# Side-chain changes in a minibinder for a Brevibacterium DUF2218 protein

The binder covers a largely helical surface of the DUF2218 domain-containing protein from Brevibacterium, where arginines and lysines lie among aromatic and aliphatic side chains. All structures and outcomes here are computed, and none has been tested experimentally.

Target sequence: MTEDNAAVAQTPETPTSPVNHHIPHTVESRALVPTERPGRYGKQLAAHMGRKVPATWDEVTQTGVITFFDEAARARLAATDDGLDMTMTAIDAAALDRFEWVLGIHLIRFGAREDMECHWIRSDGAPGTSQTPHDLEERAKEKAAQKEAAQQQES

Starting binder, 88 residues: QEAEEELRAFLLFLEFEDLKYAYYFNPPLFAQLSPEEQEAFRELLEEYERATLSDSDPAYKEVMRRFIRWFERNGIHFPPEMIRYVLQ

The two are predicted to dock like this:
């Protein structure tokens, strides 16, 4: 048994790892959405988003992950006794605003019959975005007005 | 480049989703449709909910094609890149 292991303790320096392709997430928010069917809606949300972005749902743990566009944001979903628990992290506040809304609006559309509401709370203590049945109606009015304006321009 | 195109397509998909639900959540807009198109829309939305819950990709894509055709009959057209994105 030789004691040349001091040279073995020398690990080659690898400067390559990592060209970090992931921008650190610096902002976070959370929403707990009351529902009697958190697993159903969590799975539905992950499946729906997964048609367009990387998303998974684990049936055993009743959790999911949704990753937006080169990890500009990431959502973690968990079915709990108190409802669907969602945590969002993002590269900046603008990404947090956008993807909070994307997730929240789709969730309350799926749960419209239950009058679901989604209210995000930022980790810095600031209120995040909210999605409510009233917001569904206001967004629909917005789209109707935009369509009406576009049709009048064609005339 | 490729990431920009995917984001743009995703935003167009969100516009499609917004318009689909605008009819559902805006009674004055819905009332502008003929009675036949109102009934067709109600049936499509029910089928969309079932297809989404079924976790069936072919069922989902079929109902999305029917929504696109419904929009076209009602004067609303989407760019080809959005249609490809929705149906891929």
């Amino acid at each position: 048994m030789t004691e040349d292991n001091a040279a073995v303790a020398q690990t080659p320096e690898t400067p390559t790892s990592p060209v970090n392709h992931h921008i650190p997430h610096t902002v976070e928010s959370r929403a707990l959405v009351p529902t009697e069917r958190p697993g159903r809606y969590g799975k539905q949300l992950a499946a729906h988003m997964g048609r367009k972005v990387p998303a998974t749902w684990d049936e055993v743990t009743q959790t999911g992950v949704i990753t937006f566009f080169d990890e500009a944001a990431r959502a973690r979903l968990a079915a709990t006794d108190d409802g669907l628990d969602m945590t969002m992290t993002a590269i900046d506040a603008a990404a947090l605003d956008r993807f909070e809304w994307v997730l929240g609006i789709h969730l309350i559309r799926f749960g419209a019959r239950e009058d679901m509401e989604c209210h995000w709370i930022r980790s810095d203590g600031a209120p995040g975005t909210s999605q409510t049945p009233h917001d569904l109606e206001e967004r629909a009015k917005e789209k109707a007005a935009q369509k009406e304006a576009a049709q009048q321009q064609e005339s | 480049q490729e990431a920009e195109e995917e984001l743009r397509a995703f935003l167009l998909f969100l516009e499609f989703e917004d318009l689909k639900y605008a009819y559902y959540f805006n009674p004055p807009l819905f009332a502008q449709l003929s009675p036949e198109e109102q009934e067709a829309f109600r049936e499509l939305l029910e089928e969309y909910e079932r297809a989404t819950l079924s976790d069936s990709d072919p069922a989902y894509k079929e109902v999305m094609r029917r929504f696109i055709r419904w929009f076209e009959r009602n004067g609303i057209h989407f760019p080809p890149e959005m249609i490809r994105y929705v149906l891929q």

Each trial modifies the best design so far and is compared with it.

## Trial 1

Q88R, at the binder's C-terminus, strengthens the modelled interaction and is carried forward. The glutamine only grazes target K52, and the arginine puts a like charge near that lysine, which does not explain the gain. The benefit may lie elsewhere: binder F25 now rests against target R109, and binder A51 and T52 form backbone hydrogen bonds to target R51.

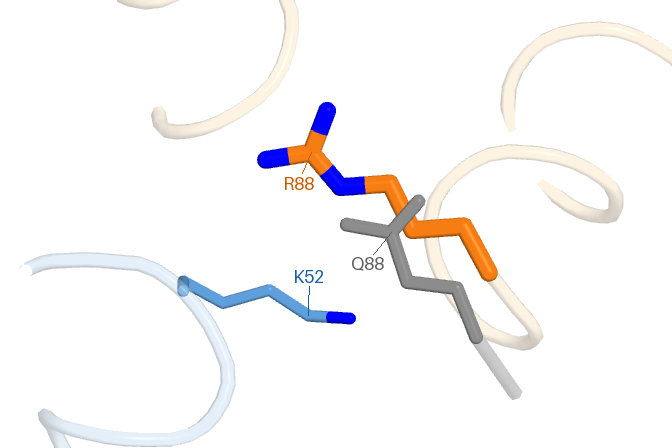
Q88R beside target K52, with the old side chain in gray, the new one in orange and target residues in blue. In every panel, a dashed line is a polar contact in that particular model; the text counts only contacts that most of the models share.

## Trial 2

With F10Y in helix 1, the modelled interaction becomes much weaker. The phenylalanine lies against target K52, V53, F69 and V102, and the tyrosine keeps these contacts except for V53. Its hydroxyl is probably difficult to accommodate in such nonpolar surroundings. F10 stays.

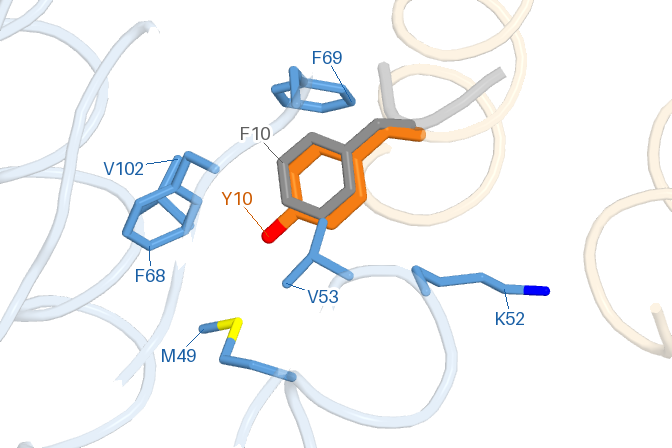
F10Y with target M49, K52, V53, F68, F69 and V102.

## Trial 3

Y21E, also in helix 1, greatly weakens the modelled interaction and is dropped. Both side chains touch target R109, but the glutamate forms no salt bridge with it. A broad aromatic ring appears to suit this arginine better than an opposite charge does.

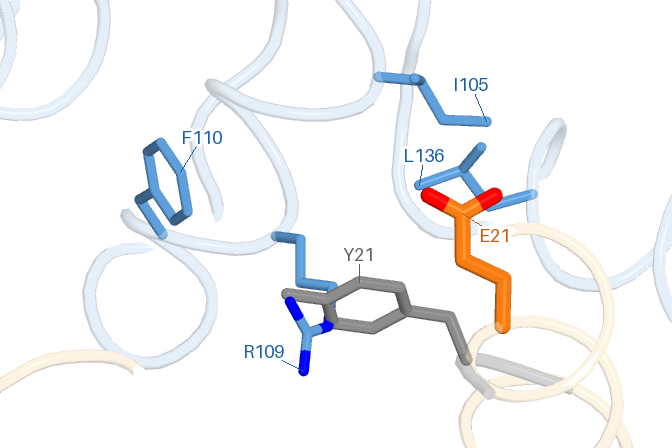
Y21E with target I105, R109, F110 and L136.

## Trial 4

The loop change Y23E gives a weaker modelled interaction and is not kept. The tyrosine only brushes target K147, and the glutamate has no lasting partner. The binder also shifts, parting its L7 from target F69 and its F10 from target K52 and V53. That loss of distant packing may matter more than the local contact.

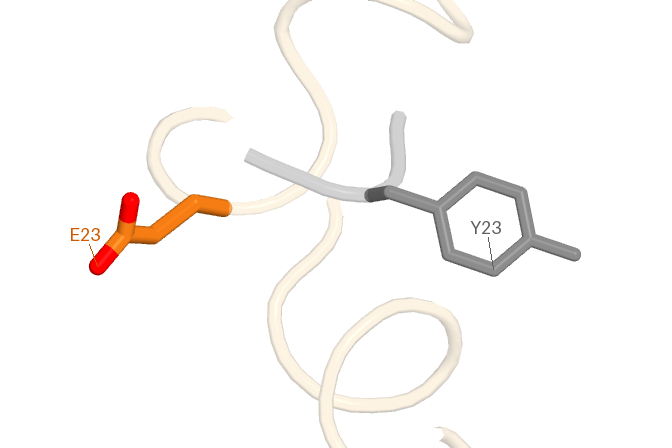
Y23E, with the old binder laid onto the new pose and no target residue near enough to draw.

## Trial 5

D18E lengthens an acidic side chain in helix 1, and the modelled interaction weakens sharply. The aspartate forms salt bridges with target R109, R139 and K143. The glutamate loses the bridge to R109 and the packing against R139. Since the charge is unchanged, the shorter reach of aspartate seems to fit this basic cluster better. D18 is retained.

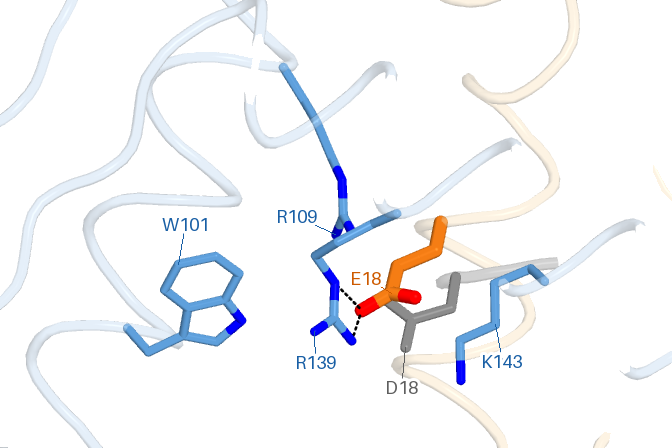
D18E with target W101, R109, R139 and K143.

## Trial 6

Combining F10Y with R88L leaves the modelled interaction far weaker, and neither is kept. No reliable binding arrangement emerges, so the former contacts of binder F10 and R88 cannot be compared with new ones. F10Y alone was already very damaging in trial 2 and could account for the result, while the effect of R88L remains unknown.

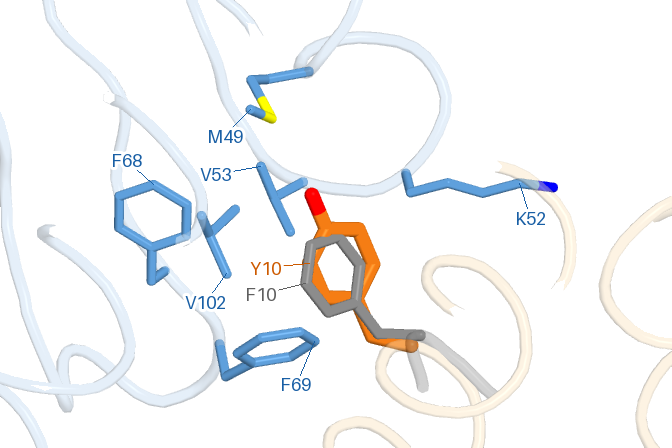
F10Y with target M49, K52, V53, F68, F69 and V102.

## Trial 7

A51Q in helix 3 leaves the modelled interaction about as strong as before. Either residue hydrogen-bonds to target R51 through the backbone, which may explain why the longer side chain makes little difference. The best design so far keeps its alanine.

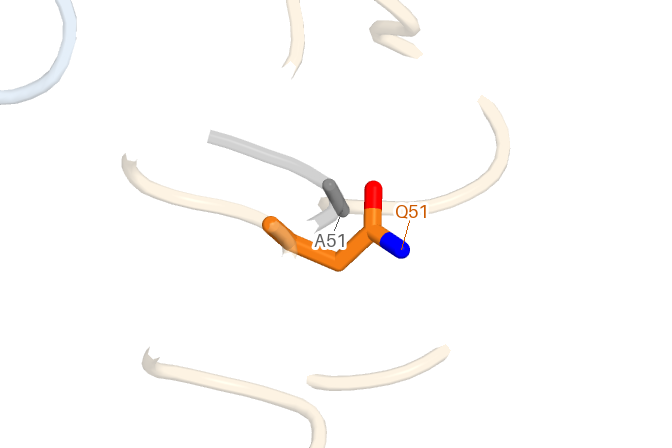
A51Q, with no target residue close enough to be drawn.

## Trial 8

The modelled interaction gets weaker when E17D in helix 1 is paired with the loop change F25L, so both are set aside. Binder D17 preserves the glutamate's hydrogen bond to target H48 and adds one to H106, with its packing moving from H48 to H106. Binder F25 lies against target R109, A112 and L136, whereas the smaller leucine only skims the surface. Losing the ring is a plausible cause, but the changes are not tested separately.

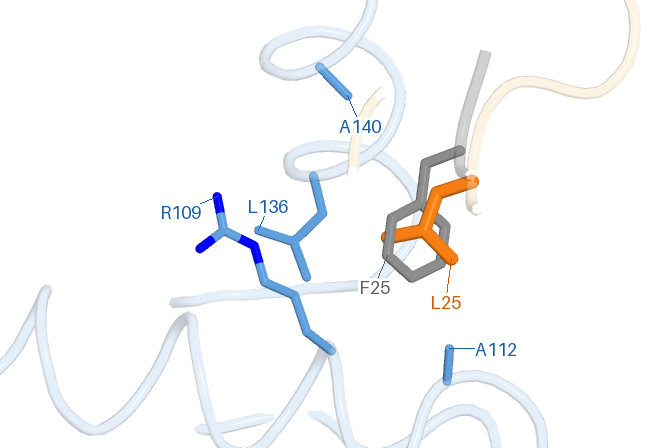
F25L with target R109, A112, L136 and A140.

## Trial 9

F13W in helix 1 makes the modelled interaction stronger and joins the best design so far. The phenylalanine contacts target K52, while the tryptophan spans H48, M49 and K52. The larger ring probably covers more of this patch, although binder Y85 loses its packing against target K52.

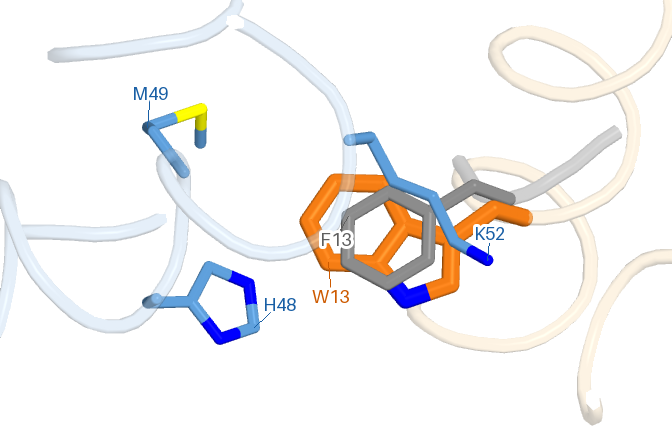
F13W with target H48, M49 and K52.

## Trial 10

Together, E15T in helix 1 and L29M in helix 2 weaken the modelled interaction, and neither is adopted. The threonine gives up the glutamate's salt bridge to target K143, and the methionine loses the leucine's marginal contact with target A144. Binder L19 also comes away from target K143 and K147. The missing bridge may contribute, though the pair does not isolate it.

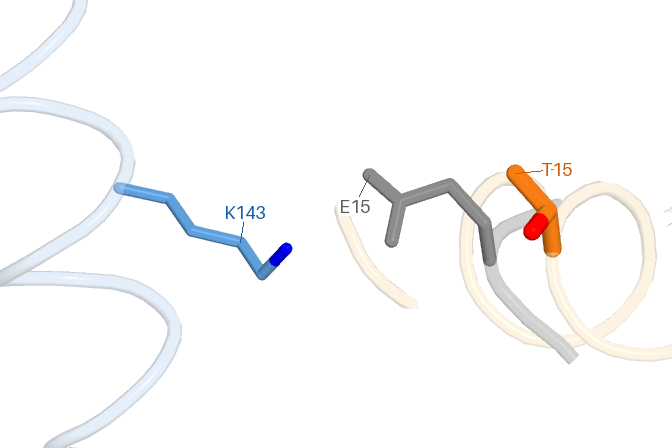
E15T beside target K143.

## Trial 11

E49R reverses a charge in helix 3 and yields a stronger modelled interaction, so it is carried forward. The glutamate's salt bridge to target R40 disappears. Instead, the arginine lies along target Q44 and F110 and makes a backbone hydrogen bond to Q44, while binder Y48 also reaches F110. The added packing appears to outweigh the lost charge pair.

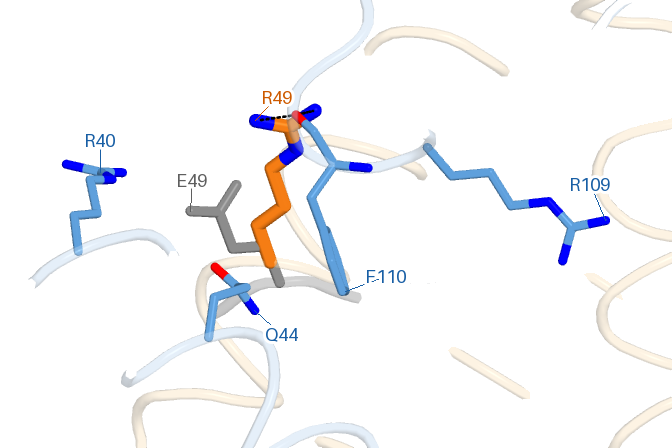
E49R with target R40, Q44, R109 and F110.

## Trial 12

After L7E in helix 1, the modelled interaction is weaker, and the leucine stays. Both residues touch target F69, but a carboxylate is presumably a poorer partner for that ring. Farther away, binder Y48 and R49 lose contact with target F110, and R49 loses its backbone hydrogen bond to target Q44.

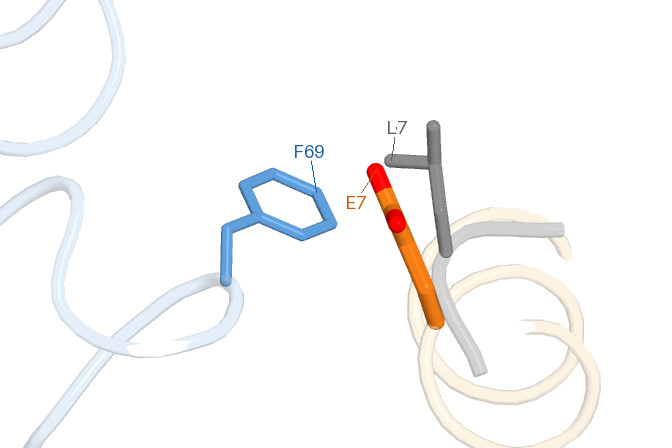
L7E beside target F69.

## Trial 13

L19W and A22S, both in helix 1, strengthen the modelled interaction and are kept together. The tryptophan lies against target K143 and K147, as the leucine did. The serine retains the alanine's contact with K143 but not with A144. A broader ring may cover the lysine chains better, but neither change can be credited alone. The contacts explain little of the gain, especially as binder D18 loses its salt bridge to target K143.

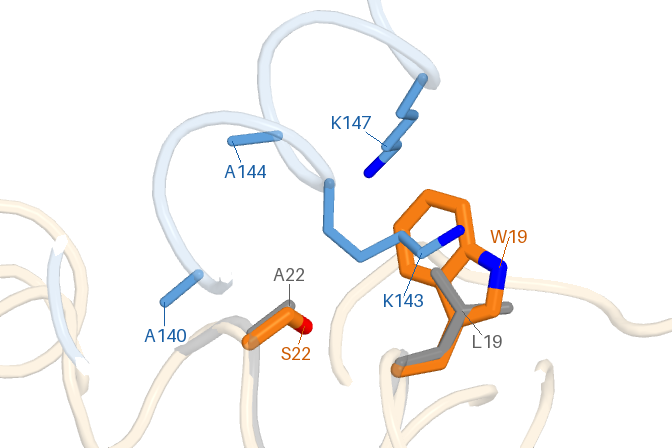
L19W and A22S with target A140, K143, A144 and K147.

## Trial 14

L53E in helix 3 produces a much weaker modelled interaction and is discarded. The leucine rests on target K43 and Q44. The glutamate keeps Q44 and gains a salt bridge to R40, but leaves K43. Binder F10 also loses contact with target M49, and binder E17 its packing against target H48. The new charge pair apparently cannot compensate for the lost packing.

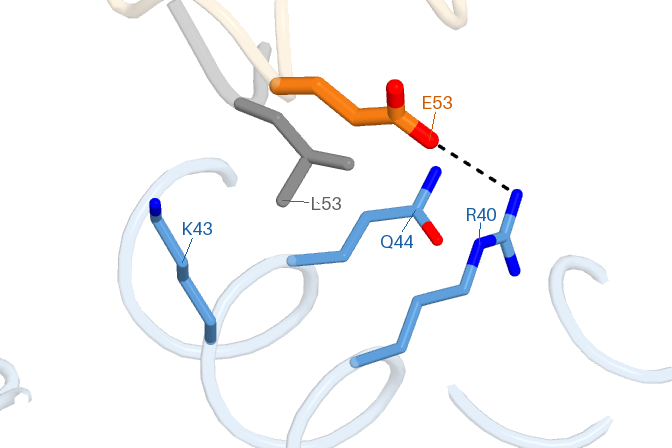
L53E with target R40, K43 and Q44.

## Trial 15

When L7E accompanies the reversion S22A, the modelled interaction weakens, and neither change is kept. Binder E7 still touches target F69 and now forms a salt bridge with R98. Binder A22 contacts target A140 as well as the serine's partner, K143. L7E was also unfavorable in trial 12, making it a likely contributor, but the effect of S22A is unresolved.

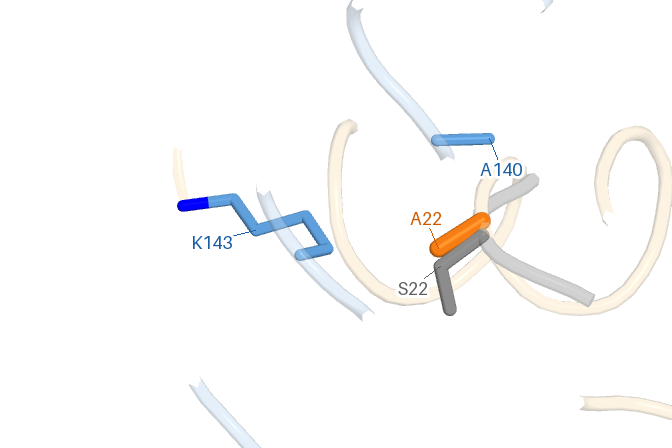
S22A with target A140 and K143.

## The resulting design

The overall best design comes from trial 13 and carries F13W, L19W, A22S, E49R and Q88R. Its modelled interaction is much stronger than that of the starting binder, and its interface is predicted with confidence.

Final sequence: QEAEEELRAFLLWLEFEDWKYSYYFNPPLFAQLSPEEQEAFRELLEEYRRATLSDSDPAYKEVMRRFIRWFERNGIHFPPEMIRYVLR

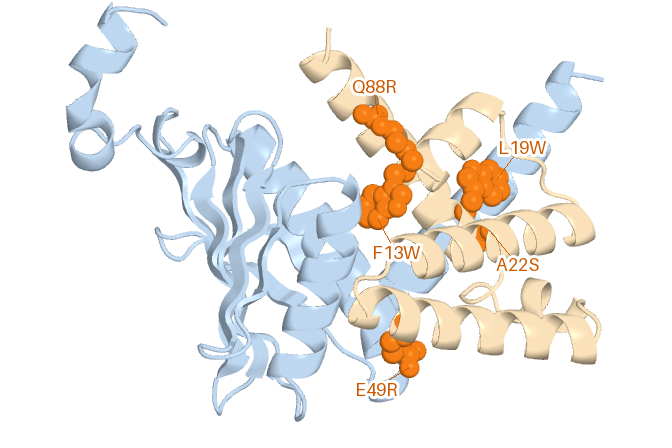
The whole final complex, with the target in pale blue, the binder in pale orange and side chains that differ from the start as orange spheres.

## What the target wants from a binder

The predictions favor broad hydrophobic and aromatic contacts along binder helix 1: leucine at 7 against target F69, phenylalanine at 10 against the patch around target V53 and F69, tryptophan at 13 over target H48, M49 and K52, and tyrosine at 21 against target R109. They also favor aspartate at binder position 18, paired with target R109 and R139. In helix 3, the preferred residues are arginine at 49 beside target Q44 and leucine at 53 against target K43 and Q44.

Binder W19 with S22, the E15 salt bridge and the F25 ring are supported only by paired changes. R88 is favored without a clear local explanation.

The predictions argue against adding a hydroxyl at binder position 10, lengthening the acid at 18, or placing glutamate at 7, 21, 23 or 53. Although this target surface is rich in positive charge, a new salt bridge at the expense of packing tends not to improve predicted binding.